The target is bacterial translation initiation factor IF-3, a protein that helps ribosomes start translation at the right place.

Target sequence: MCKIMDYGKYKFEQKKKEKEAKKKQRAKMQNVKEIKFRVKIEDHDYRTKVKHIREFIEDGDKVKVWIWFRGRENVHPEIGERLAHRIIEDLSDIAKVEKPPKKEGRNMIFTLVPKQ

The binder is a nanobody, numbered here sequentially along its chain.

Starting nanobody: QVQLVETGGGLVQTGGSLRLSCKASGRTFIVVLMGWFRQAPGKERDFVAKIFSGGRKTTYADSVKGRFTISRDNASNMVYLLMNNLKPEDTAVYYCAASVSGSDDATEPEDYDYWGQGTQVTVSS

All structures and binding effects here are computed predictions; none has been tested by experiment.

The starting design sits over a target helix (E81 to D90) and the neighboring strand (A95 to V97). In CDR1, binder F29 packs on target E81 and P101 and I30 on P100, while V32 meets I88. In CDR2, F52 packs on target E89 and S92, S53 meets H85, and R56 and K57 both engage E89. In CDR3, the backbones of S101 and D104 hydrogen-bond to those of target V97 and S92, and D105 forms a salt bridge with K115. Each mutant below is built on the running best, which at first is this design.

### Mutant 1: V32T + G54A

Binder V32 packs on target I88, and G54, with no side chain, makes only slight contact with H85 and E89. The double mutant is predicted to bind better and becomes the running best. T32 still packs on I88, while A54 now packs on both H85 and E89. The added methyl group probably helps, though the two mutations were not separated.

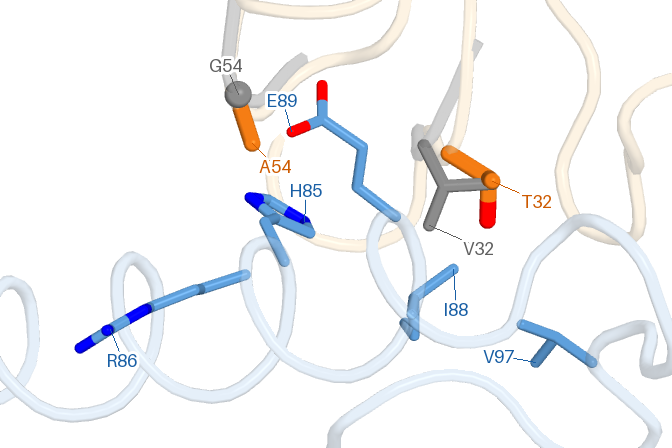
V32T and G54A near target H85, R86, I88, E89 and V97, with the old side chains gray, the new ones orange and the target blue. Only one of the repeated predictions is pictured each time, with dashes for its possible hydrogen bonds; some don't hold up in repeat predictions, and the text doesn't count them.

### Mutant 2: S53G + E110D

Binder S53 packs on target H85, while E110 lies at the edge, lightly touching F12, K15 and K16. Together these mutations are predicted to be strongly deleterious, so the running best stands. The model settles on no reliable placement, leaving no new contacts to compare. Glycine has no side chain to replace serine's contact with H85, which may contribute.

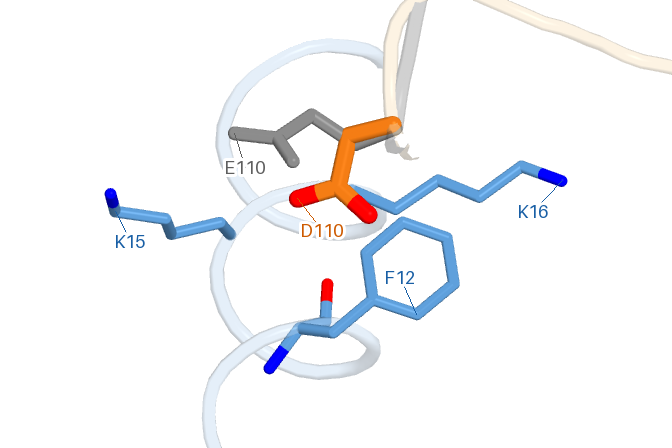
E110D near target F12, K15 and K16, with the mutant laid onto the earlier pose.

### Mutant 3: I30D + R56H

Binder I30 packs on target P100. R56 packs on E89 and hydrogen-bonds to it through its backbone, with the like-charged R86 close by. Predicted affinity falls sharply, and the mutant is set aside. Its binding pose is uncertain, so the contacts cannot say which mutation matters more. A charged aspartate is likely a poor substitute for isoleucine against proline.

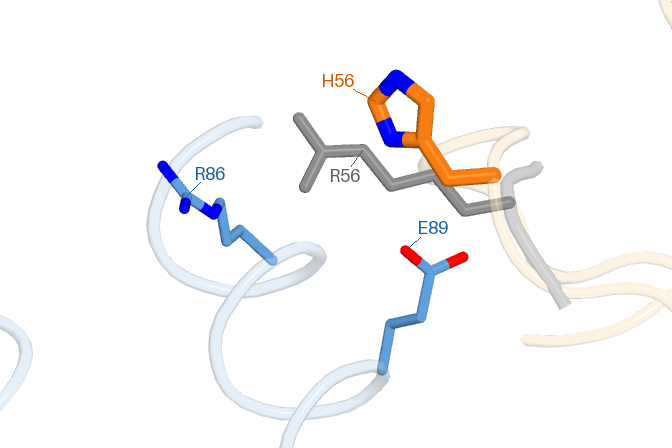
R56H near target R86 and E89.

### Mutant 4: S103V + D104E + D105E

Binder S103 sits lightly against target S92, A95, K96 and K115. D104 packs on S92 and D93 and hydrogen-bonds to S92, and D105 pairs with K115. This mutant is expected to be a much weaker binder, and the running best is kept. No dependable pose emerges. Both acids keep their charge, so charge loss is not the explanation; the longer side chains may fit less well.

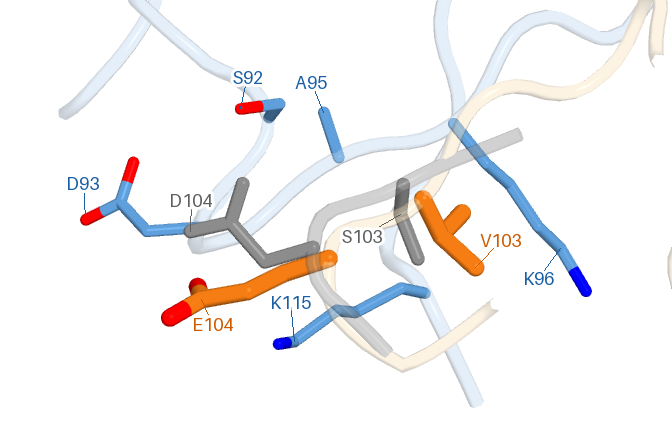
S103V and D104E near target S92, D93, A95, K96 and K115, with the mutant laid onto the earlier pose.

### Mutant 5: S53A + A54G + V100K

Binder S53 packs on target H85, A54 on H85 and E89, and V100 on P100. The combination is predicted to diminish binding greatly and is not carried forward. A53 keeps its contact with H85, but G54 only grazes E89, and K100 leaves P100 for a light touch on V97. The backbone hydrogen bond from binder V31 to H85 also disappears. Losing the methyl group at 54 probably costs some packing.

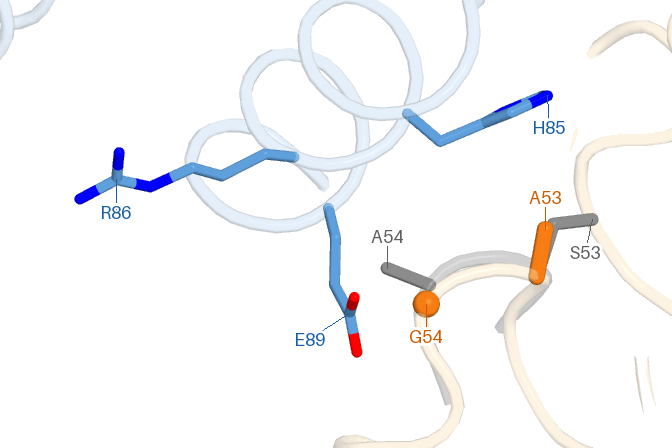
S53A and A54G near target H85, R86 and E89.

### Mutant 6: T32N + V100I + D104L

Binder T32 packs on target I88 and V100 on P100, while D104 contacts S92 and D93. The triple mutant is predicted to bind far worse, leaving the running best unchanged. N32 still packs on I88, and L104 keeps its backbone bond to S92 but loses the side chain's hydrogen bond. I100 no longer packs on P100. These changes look modest for so large a drop; asparagine's polar amide may suit I88 poorly.

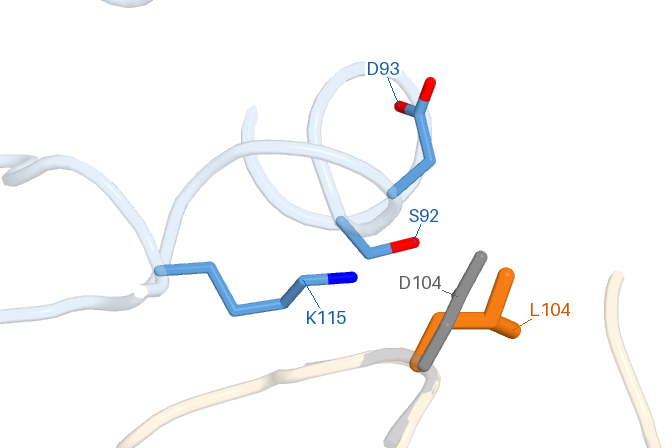
D104L near target S92, D93 and K115.

### Mutant 7: T32V + V100E + S101T

Binder T32 packs on target I88, V100 packs on P100, and S101 pairs backbone to backbone with V97. The mutant is predicted to boost binding and becomes the running best. V32 now packs on both I88 and V97, E100 lies only lightly against V97 and P100, and T101 preserves the backbone bond. Valine's greasy side chain plausibly suits these two neighbors, but the shares of the three mutations remain unknown. This also restores the starting residue at 32, so V32T need not have helped earlier.

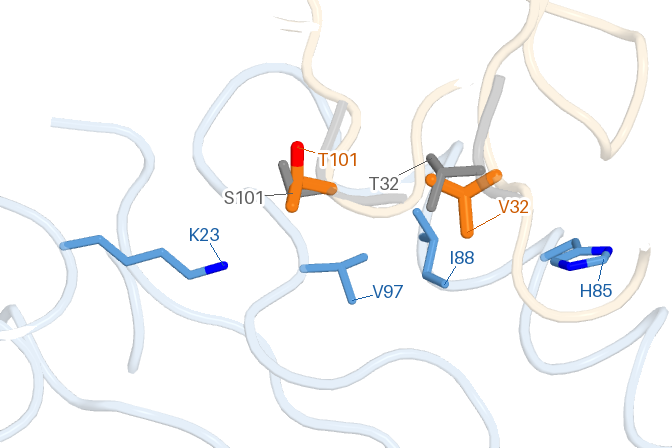
T32V and S101T near target K23, H85, I88 and V97.

### Mutant 8: A54R + R56K + D113G

Binder A54 packs on target H85 and E89, R56 engages E89 close to R86, and D113 slightly touches K16. Predicted affinity drops by a large margin, so none of these mutations is retained. R54 does gain salt bridges with E89 and D90, but it also comes close to the like-charged R86. K56 barely reaches E89, and several CDR1 contacts vanish, including V32's with V97. Repulsion from R86 may offset the new salt bridges.

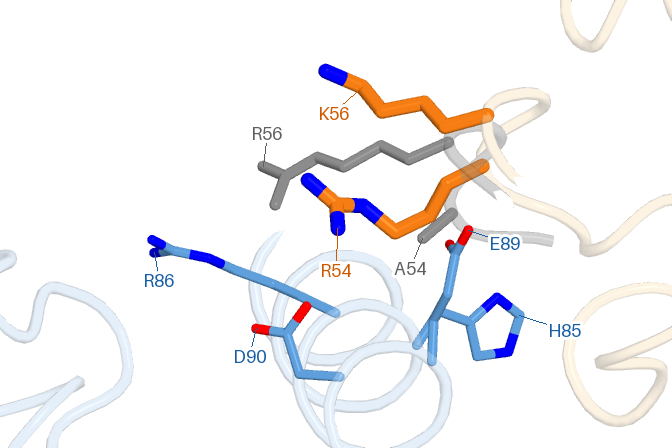
A54R and R56K near target H85, R86, E89 and D90.

### Mutant 9: E100D + G102S

Binder E100 lightly touches target V97 and P100, and G102 runs close to A95, K96 and V97. The pair is predicted to be highly deleterious, and the running best remains in place. The modeled pose is unreliable. Serine adds a side chain where glycine had none, which may crowd the strand.

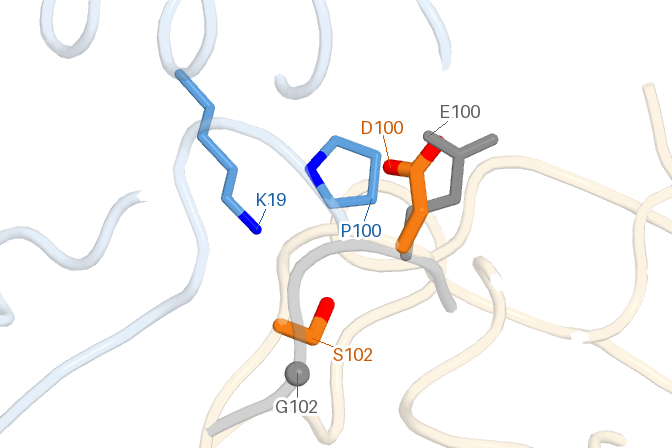
E100D and G102S near target K19 and P100.

### Mutant 10: V32F + S103E + D105N

Binder V32 packs on target I88 and V97, S103 packs on K115, and D105 forms a salt bridge with K115. This mutant is expected to be a far weaker binder and is dropped. No trustworthy pose shows where the new residues go. Asparagine is neutral, so it cannot replace D105's salt bridge, a likely part of the loss.

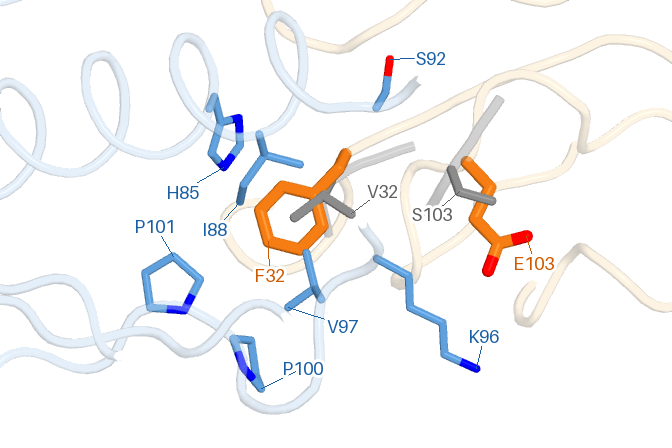
V32F and S103E near target H85, I88, S92, K96, V97, P100 and P101.

### Mutant 11: M34T + D104A + E108R

Binder D104 packs on target S92 and D93 and hydrogen-bonds to S92 through both backbone and side chain. M34 and E108 have no steady target contact. Predicted affinity rises, and this becomes the running best. A104 keeps only the backbone bond to S92, while T34 and R108 still touch nothing. Removing a negative charge beside target D93 may help, although the other two mutations could contribute indirectly.

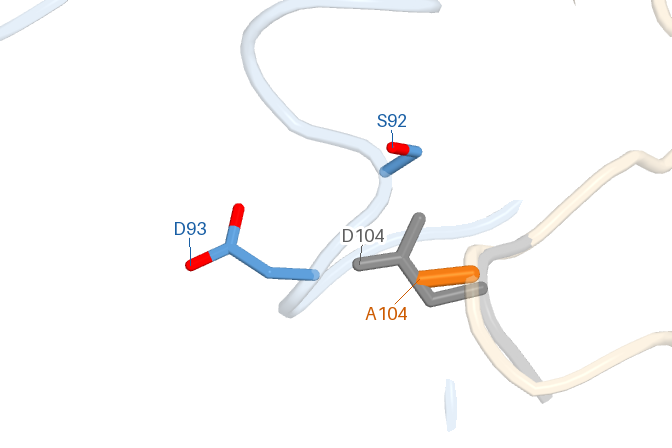
D104A near target S92 and D93.

### Mutant 12: V32K + R56L + A104I

Binder V32 packs on target I88 and V97, R56 engages E89, and A104 holds its backbone bond to S92. The mutations together are predicted to weaken binding severely, and the running best carries on. The model gives no clear pose. A charged lysine is probably unwelcome between I88 and V97.

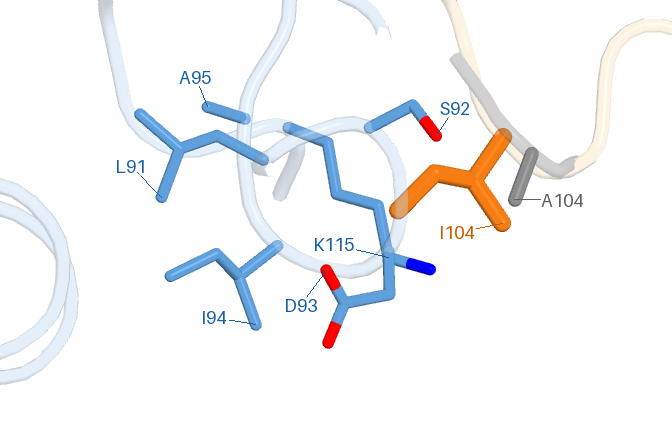
A104I near target L91, S92, D93, I94, A95 and K115, with the mutant laid onto the earlier pose.

### Mutant 13: I30L + A54K

Binder I30 packs on target P100, and A54 on H85 and E89. The mutant is predicted to bind much worse and goes no further. L30 still packs on P100. K54 keeps H85 and gains a backbone hydrogen bond to E89, yet V31's backbone bond to H85 and R56's packing on E89 are lost. Another positive charge near R86 may be unfavorable, as with A54R.

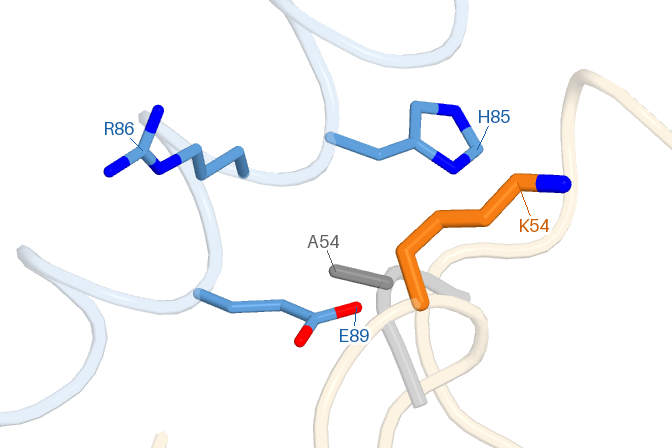
A54K near target H85, R86 and E89.

### Mutant 14: I30S + F52A + S53R

Binder I30 packs on target P100, F52 on E89 and S92, and S53 on H85. Binding is predicted to diminish heavily, and the running best is unaltered. The pose is too uncertain to read contacts. Two large hydrophobic side chains become small ones, a likely loss of packing.

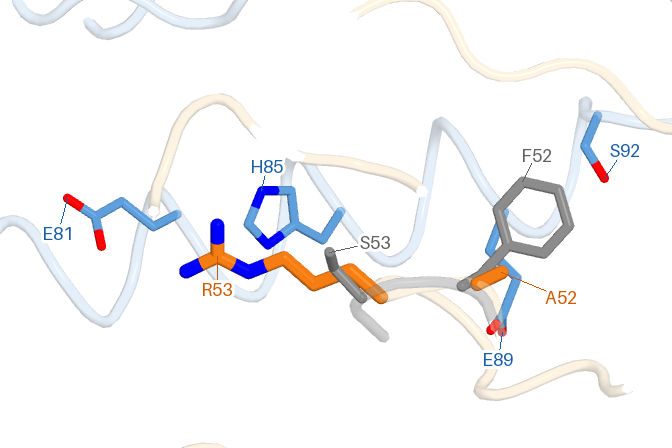
F52A and S53R near target E81, H85, E89 and S92, with the mutant laid onto the earlier pose.

### Mutant 15: F52Y + A54G + K57M

Binder F52 packs on target E89 and S92, and A54 on H85 and E89. K57 packs on E89 and hydrogen-bonds to it through both backbone and side chain. The triple mutant is predicted to be severely deleterious and is discarded. Its placement is unresolved. Methionine has neither lysine's charge nor its hydrogen-bonding group, so it probably serves E89 less well.

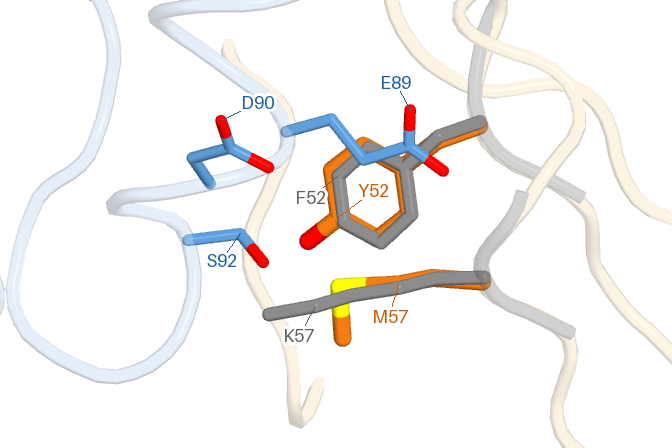
F52Y and K57M near target E89, D90 and S92.

### Mutant 16: V31A + F52W + S103T

Binder V31 hydrogen-bonds to target H85 through its backbone, F52 packs on E89 and S92, and S103 packs on K115. Predicted affinity falls steeply, so the running best holds. W52 keeps both of its contacts and S53 gains a hydrogen bond to H85, but A31 loses its backbone bond. T103 shifts to K96, and D105 loses its salt bridge with K115, perhaps the costliest change.

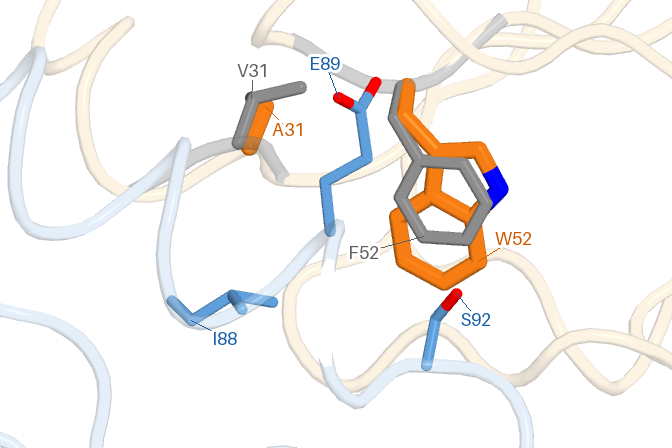
V31A and F52W near target I88, E89 and S92.

### Mutant 17: F52L + A54M + E100D

Binder F52 packs on target E89 and S92, A54 on H85 and E89, and E100 lightly touches V97 and P100. This mutant is expected to bind far more weakly and is not adopted. M54 gains contact with R86 and a backbone bond to E89, and D100 sits much as E100 did. However, L52 loses S92, and backbone bonds from V31 and G55 disappear. Leucine's smaller, non-aromatic side chain may cover this surface less well.

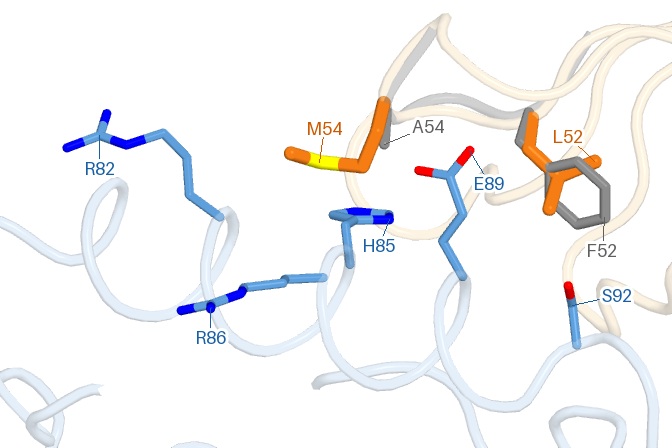
F52L and A54M near target R82, H85, R86, E89 and S92, with the old binder laid onto the new pose.

### What this target wants from a binder

The overall best is mutant 11, which differs from the start by M34T, G54A, V100E, S101T, D104A and E108R and is predicted to bind far better.

Final nanobody: QVQLVETGGGLVQTGGSLRLSCKASGRTFIVVLTGWFRQAPGKERDFVAKIFSAGRKTTYADSVKGRFTISRDNASNMVYLLMNNLKPEDTAVYYCAASETGSADATRPEDYDYWGQGTQVTVSS

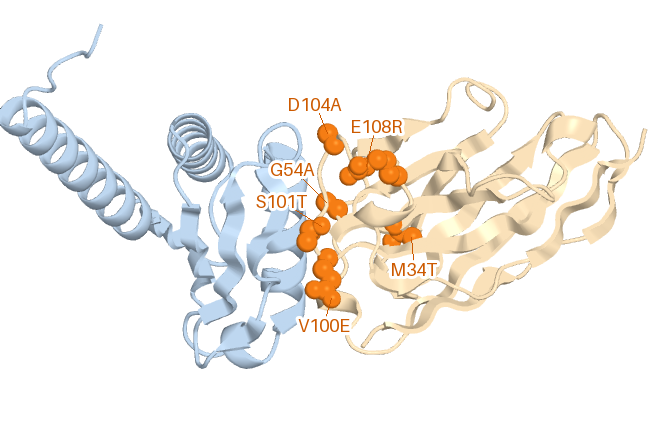
The whole final complex, with the target pale blue, the binder pale orange, and the side chains that differ from the start as orange spheres.

The predictions favor a hydrophobic CDR1: I30 against target P100 and a modest side chain such as valine at 32, between I88 and V97. Threonine at 32 was also accepted in one improved mutant, whereas asparagine, phenylalanine and lysine appeared only in much weaker ones.

In CDR2, they favor phenylalanine at 52, a small serine at 53 and alanine at 54, with R56 and K57 engaging E89. Glycine, arginine, lysine and methionine at 54 all came with large losses, so both missing and oversized side chains look risky there.

In CDR3, they favor backbone pairing with V97 and S92, an acid at 105 for K115, and a small residue at 104. Serine at 103 is best left alone, as is glycine at 102. Glutamate at 100 arrived in an improved mutant, but its own effect is unknown.

Nearly all these mutations were tested in company, so each preference is a lead, not a rule. The safest course is to protect the contacts with H85, E89 and K115, and to avoid adding positive charge near R86 or bulk where the fit is already close.